# A minibinder against FtsK, swap by swap

An arginine projects from a strand of the target, the DNA translocase FtsK of Francisella tularensis, offering both a charged tip and a long stem to pack against. The starting minibinder, 92 residues long, meets the surrounding surface mainly through helices 1 and 3.

Target sequence: KQTVIPQAQIDETSSLLEKTLNDFNINAKVVAAYPGPLITRYEIDLARGTKVSKLTNISQDLARALSTTAVRVVEVIPGKPYVGLELPNP

Starting binder: SEEDRKLKEIAYEYPIEVSPEALKEAIKKVKKNKNALRWLIKQFVDWGKVLGPEIPGMEEMLKIALKYAKKIGDKKHIKQAKKLIKELEEAQ

Backbone model:
Amino acid sequence: KQTVIPQAQIDETSSLLEKTLNDFNINAKVVAAYPGPLITRYEIDLARGTKVSKLTNISQDLARALSTTAVRVVEVIPGKPYVGLELPNP
Amino acid sequence: SEEDRKLKEIAYEYPIEVSPEALKEAIKKVKKNKNALRWLIKQFVDWGKVLGPEIPGMEEMLKIALKYAKKIGDKKHIKQAKKLIKELEEAQ
Repeated sequence: KQTVIPQAQIDETSSLLEKTLNDFNINAKVVAAYPGPLITRYEIDLARGTKVSKLTNISQDLARALSTTAVRVVEVIPGKPYVGLELPNP
Repeated sequence: SEEDRKLKEIAYEYPIEVSPEALKEAIKKVKKNKNALRWLIKQFVDWGKVLGPEIPGMEEMLKIALKYAKKIGDKKHIKQAKKLIKELEEAQ
């Protein structure tokens, strides 16, 4: 059994992620979200040529903007062209 | 190798459920592949580092990760897991 984050909350967080990343000049789209019992992973499609380090460098600013204690950046998702942002569930 | 990469893909899918049970299951699927096991250990140790003691079962997960890091000689994650376990025990 797991705690289910409502889809509306996932959608809201996804929109906020995209907006916040854009504010930091990172053109990105959230292409998937995978809620787990303790964290939710958002898979991010970064615009071609964007360095993943830009995302890592702003992880604390992202946590602040999302009103969460931490954001974990998954720089490599094996088998996928996306990066991950993992957030603790509220 | 290509087999190594495929096994890491399977192991990656399990870390979204951050629990001792998920770690044990993922290890069963990848323990013949040292590269995949190292990647999996990194995910769980990183969770201990970034998310801290508020994750239920974190000490148990770190001890499992330490056990397998020792088996494959992953000196970096041996050091990090020991440090995090010590910090969790001292906070109690």

All structures and binding changes here are computed, not measured. Every swap is in the binder, and each design is compared with its parent sequence, the best so far.

## Helix 1 and the adjoining loop

What does Y12Q+V18L do?

Prediction: Computed binding is about unchanged. In helix 1, Tyr12 hydrogen-bonds to target Arg41 and lies against Arg41, Ile77 and Pro78, whereas Gln12 meets target Lys80. Loop residue 18 leaves target Ile39, and binder Ile16 loses target Tyr34 and Arg41. The contacts do not explain why these losses are tolerated.

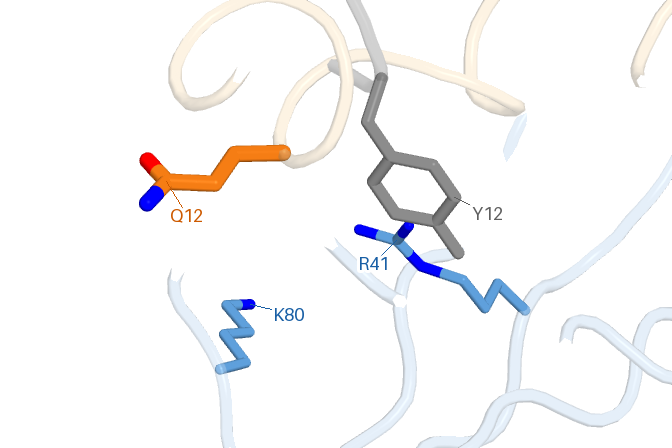
Y12Q near target Arg41 and Lys80, with the old binder overlaid on the new pose, the old side chain gray, the new orange and target residues blue. These views use one predicted model apiece and draw its polar contacts as dashes; the text counts only contacts that most of the models share.

How does V18F fare in the loop?

Prediction: The predicted effect is neutral. Val18 rests on target Ile39, while Phe18 only grazes target Leu38, so the larger ring seems to find little surface to cover.

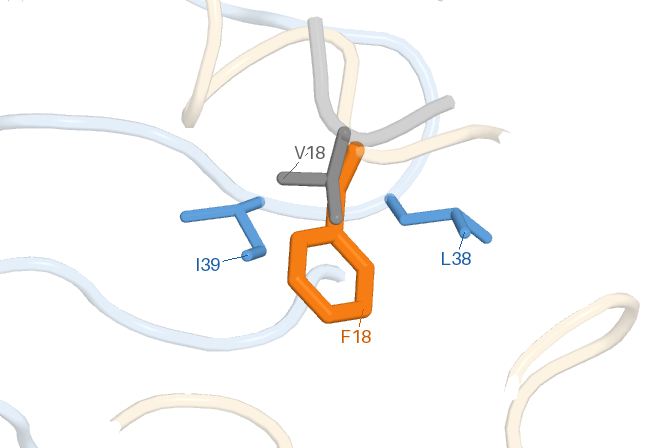
V18F beside target Leu38 and Ile39.

## The paired helices

What follows from Y12F+W47K?

Prediction: Computed binding drops sharply, and no reliable pose emerges. In helix 3, the parent's Trp47 touches target Ile39, Arg72 and Glu86, hydrogen-bonding to the glutamate. Lysine replaces that ring with a positive charge, while Phe12 lacks tyrosine's hydroxyl. Either swap could be responsible.

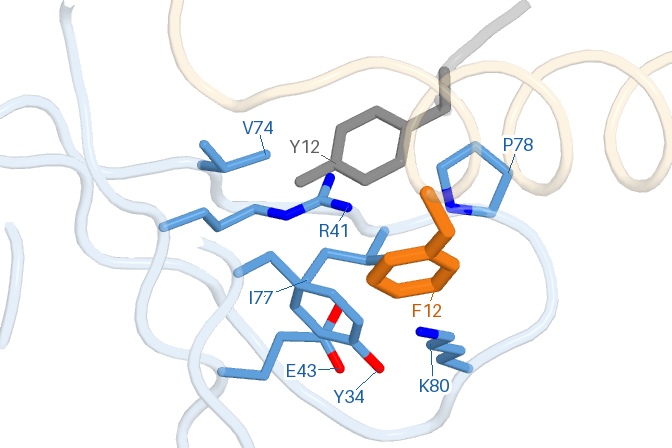
Y12F, overlaid on the earlier pose, near target Arg41, Ile77 and Pro78.

How does E9Y+V50Q compare?

Prediction: The pair is predicted to impair binding. In the parent sequence, Glu9 of helix 1 contacts target Pro78, and Val50 of helix 3 contacts target Arg72. The new design's placement is uncertain, so contacts cannot assign the loss to either swap.

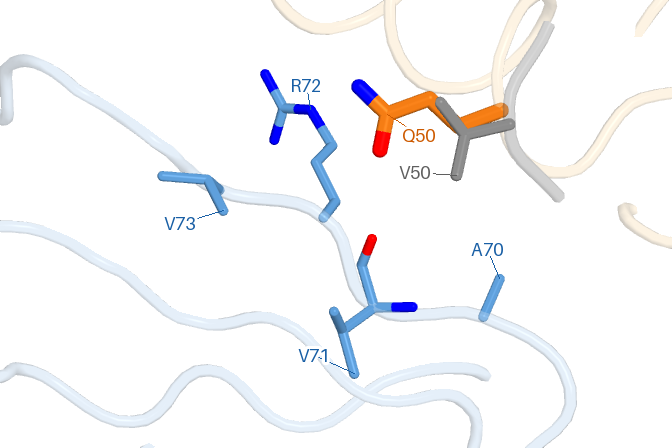
V50Q with target Ala70, Val71, Arg72 and Val73.

What happens with E9R+L51P?

Prediction: The swaps are predicted to destabilize the complex greatly, leaving its arrangement uncertain. Arg9 reverses a charge beside target Pro78, and Pro51 replaces a leucine resting on target Pro88. Proline lacks a backbone amide hydrogen and may disrupt helix 3, though its effect is not isolated.

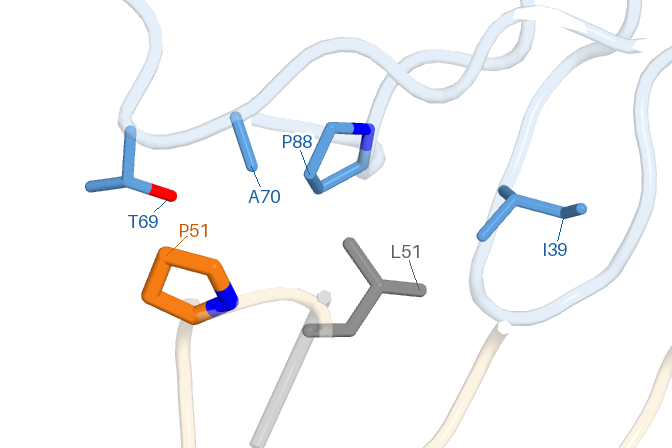
L51P, overlaid on the earlier pose, near target Ile39, Ala70 and Pro88.

What is the effect of V50T?

Prediction: Computed binding holds about level. Val50 leans on target Arg72, while Thr50 only brushes it and target Ala70. Threonine's similar branched shape may make it an adequate substitute.

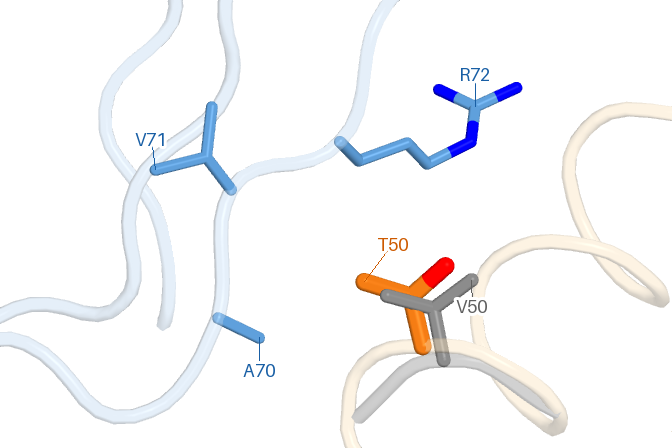
V50T beside target Ala70, Val71 and Arg72.

What about E9F?

Prediction: Little change in binding is predicted. Phe9 keeps the contact with target Pro78 and adds Lys80. Elsewhere, binder Val18 reaches target Leu38, but binder Lys42 approaches the like-charged target Arg72, possibly offsetting the added packing. The starting binder remains the parent sequence.

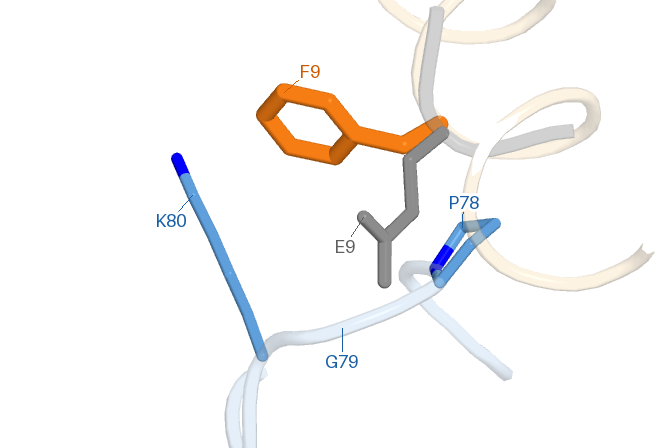
E9F beside target Pro78, Gly79 and Lys80.

## The face of helix 3

What does L51F do?

Prediction: Computed binding goes up greatly. Leu51 reaches only target Pro88, whereas Phe51 also covers target Ala70, Arg72 and Glu86. The broad ring probably buries more surface, including the carbon stems of those charged residues. This design becomes the parent sequence.

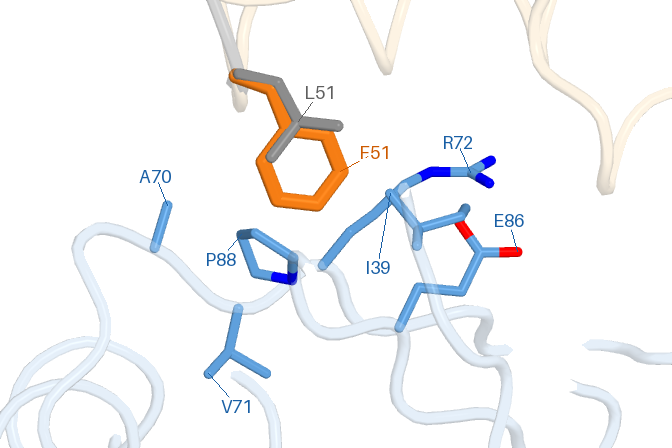
L51F among target Ala70, Arg72, Glu86 and Pro88.

How does Q43D fare?

Prediction: The predicted effect is negative. Gln43's hydrogen bond to target Arg72 becomes a salt bridge, and binder Glu9 loses target Gly79. Pairing charges may not repay the cost of stripping water from aspartate, which also suits helices less well. Gln43 stays.

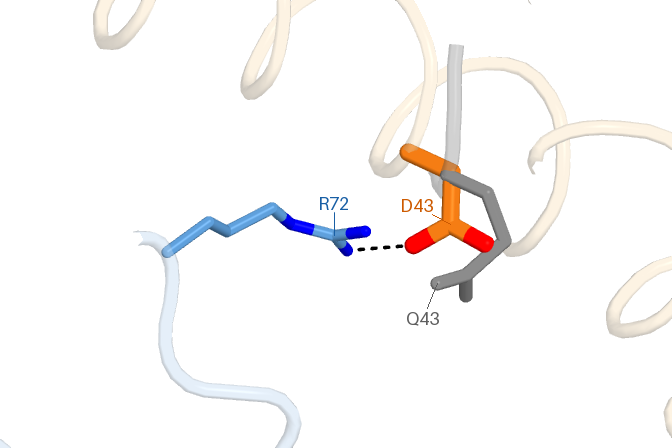
Q43D beside target Arg72.

What comes of W39F?

Prediction: The swap is predicted to improve binding and is carried forward. Both rings rest on target Pro78. Binder Gln43 moves its hydrogen bond from target Arg72 to Arg41, and binder Glu9 loses target Gly79. The smaller ring may let the helix settle differently, but the contacts give no clear cause.

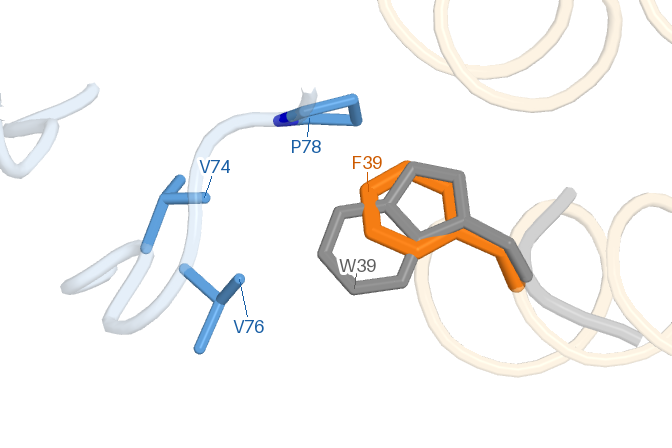
W39F near target Val74, Val76 and Pro78.

## Along helix 1

What does E17F change?

Prediction: Computed binding goes down, so Glu17 stays. Either side chain touches target Pro37, and binder Val18 gains target Leu38. These contacts leave the decline unexplained.

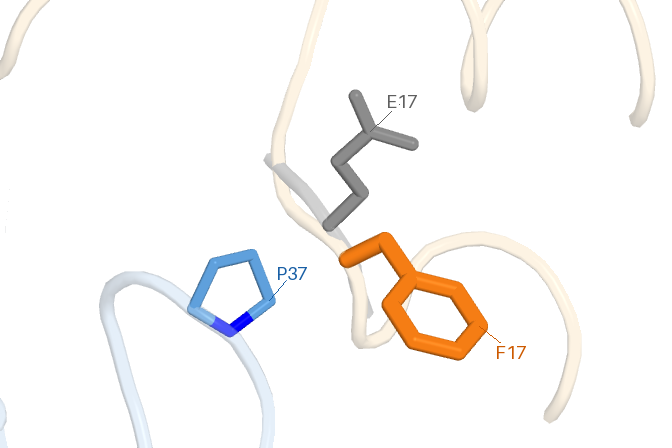
E17F beside target Pro37.

How does P15A+I16L compare?

Prediction: The pair is predicted to stabilize the complex and joins the parent sequence. Ile16 meets target Ile39 and Arg41 at this stage, and Leu16 adds target Tyr34 and Gly36. Ala15 skims target Arg41, where Pro15 has no consistent contact. Among other shifts, binder Tyr12 gains target Val74 but loses a hydrogen bond to target Glu43, and binder Gln43 returns to target Arg72. Wider packing or a more regular helix could account for the gain.

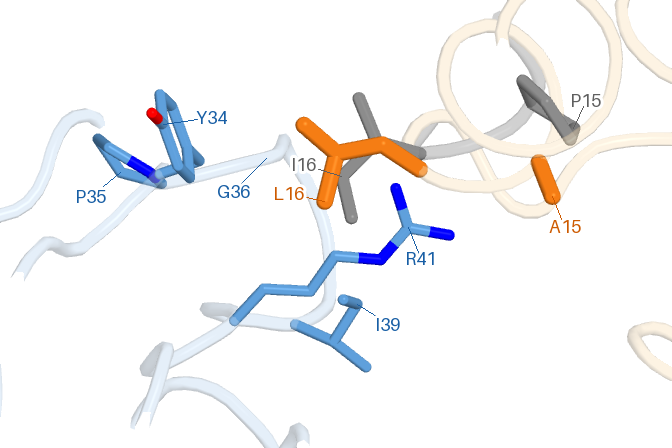
P15A+I16L near target Tyr34, Gly36, Ile39 and Arg41.

What is the effect of Y12S?

Prediction: It is predicted to impair binding. Ser12 keeps the backbone hydrogen bond to target Arg41, bonds to it through the side chain too, and still touches target Pro78. However, tyrosine's packing against target Arg41, Val74 and Ile77 disappears, and polar contact apparently cannot replace it here.

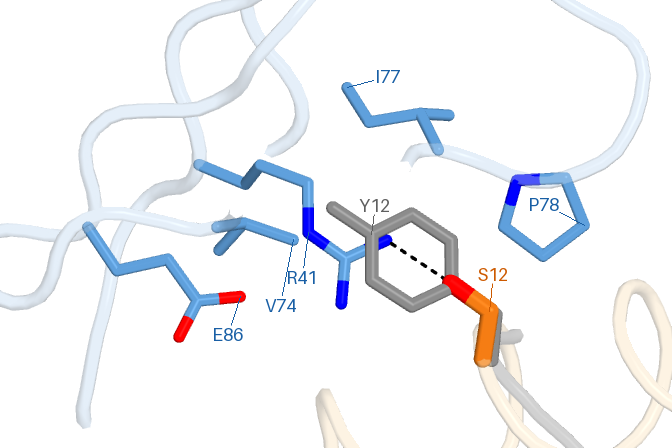
Y12S with target Arg41, Val74, Ile77 and Pro78.

And Y12F on its own?

Prediction: Computed binding falls, and Tyr12 stays. Phe12 lies against target Tyr34 and Arg41, giving up the backbone hydrogen bond and target Val74, Ile77 and Pro78. The hydroxyl may help orient the ring in this parent sequence, although the neutral Y12Q+V18L design suggests that tyrosine's value depends on its surroundings.

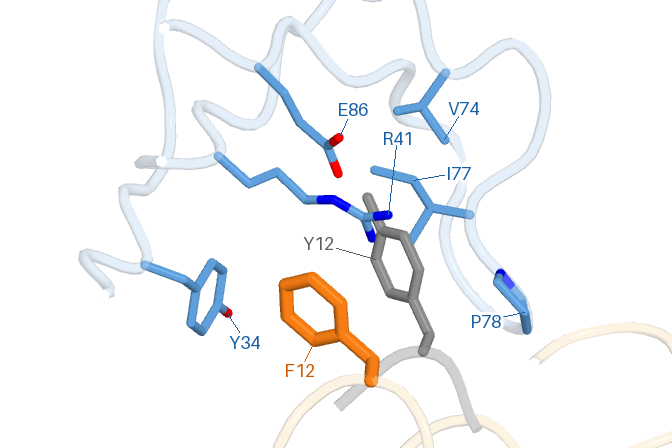
Y12F with target Tyr34, Arg41, Val74 and Pro78.

What follows from L16S+V18L?

Prediction: The predicted effect is strongly negative. Ser16 retains target Arg41 but loses Tyr34, Gly36 and Ile39, while Leu18 keeps target Leu38 and adds Ile39. Since earlier designs tolerate swaps at position 18, lost nonpolar packing at 16 is the likelier cause, though this design does not separate them.

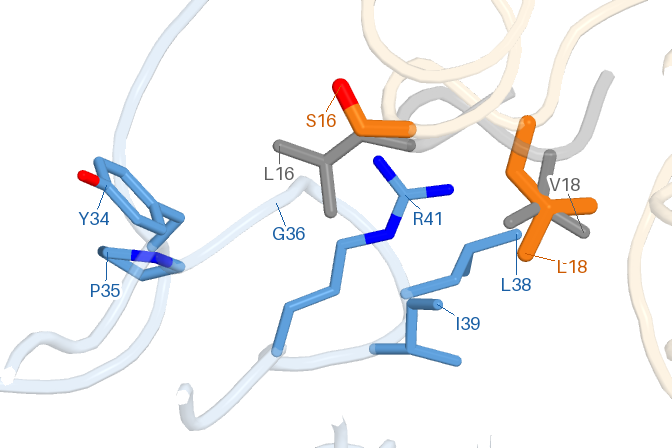
L16S+V18L near target Tyr34, Leu38, Ile39 and Arg41.

What happens with K8W?

Prediction: Computed binding goes down steeply, and Lys8 stays. Both side chains contact target Pro78, while binder Tyr12 trades packing against target Val74 for a hydrogen bond to target Glu43. The bulky ring may disturb its neighbours, but these shifts hardly explain so large a loss.

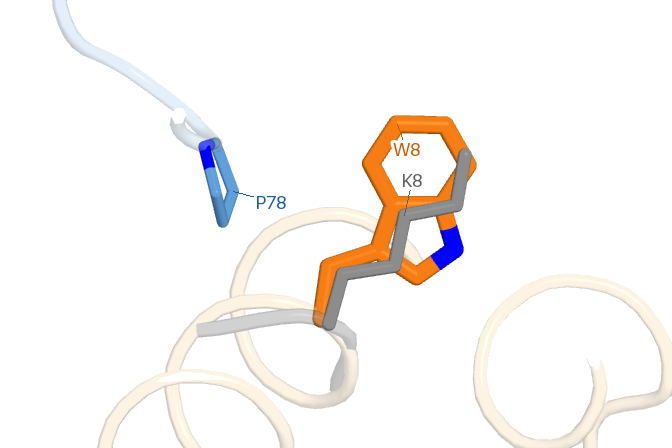
K8W beside target Pro78.

## Helix 3 over the target strands

What does W47L+E54M do?

Prediction: The pair is predicted to improve binding and is kept. Leu47 gives up tryptophan's hydrogen bond to target Glu86 and makes only light contact with target Ile39, Arg72 and Glu86. Glu54 hydrogen-bonds to target Thr69, whereas Met54 lies on target Pro88. Binder Phe51 gains target Ile39 and Glu86 while losing Val71. Nonpolar packing may outweigh the lost hydrogen bonds, but neither swap can be credited alone.

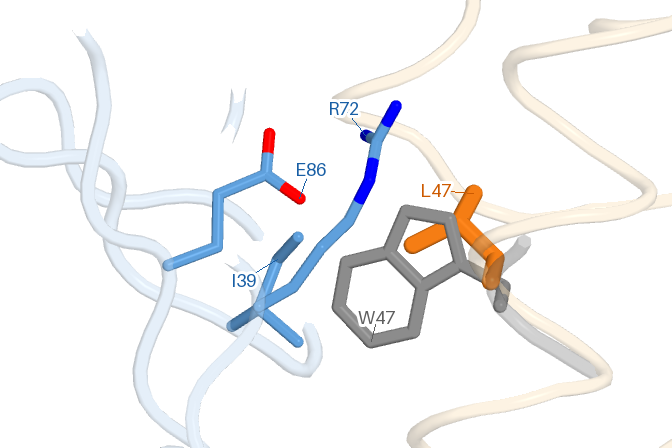
W47L near target Ile39, Arg72 and Glu86.

## The whole interface

The best design carries P15A+I16L+W39F+W47L+L51F+E54M. It is predicted to bind far better than the start, with a confidently modelled interface.

Final binder: SEEDRKLKEIAYEYALEVSPEALKEAIKKVKKNKNALRFLIKQFVDLGKVFGPMIPGMEEMLKIALKYAKKIGDKKHIKQAKKLIKELEEAQ

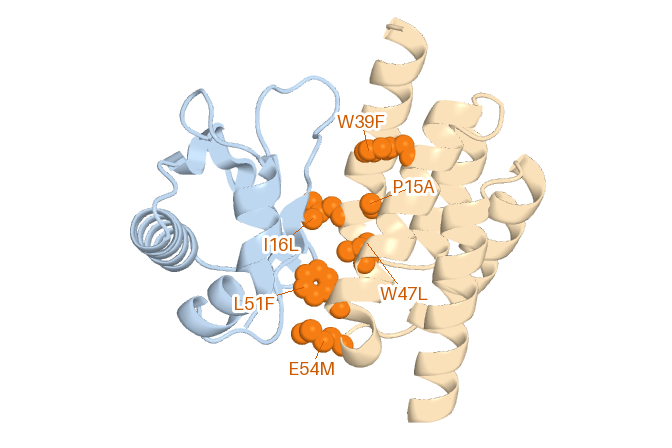
The final complex, with the target pale blue, the binder pale orange and side chains that differ from the start as orange spheres.

The predictions favor nonpolar packing over the target's strands, most clearly from phenylalanine at binder position 51, which spans target Ile39, Ala70, Arg72, Glu86 and Pro88. On helix 3 they also favor Phe39 against target Pro78, and Leu47 together with Met54. Target Arg72 takes a hydrogen bond from binder Gln43, a salt bridge from Asp46 and packing from Val50. On helix 1 they favor aliphatic Leu16, paired with Ala15, beside target Tyr34, and the hydroxyl-bearing ring of Tyr12 between target Arg41 and Pro78.

They argue against tryptophan at binder position 8, phenylalanine at 17, aspartate at 43, and serine or phenylalanine at 12. Serine at 16, lysine at 47, glutamine at 50 and proline at 51 are suspect, though seen only in paired swaps. Phenylalanine at 9 or 18 brings no predicted gain, so added bulk appears useful only where the target's surface fits it.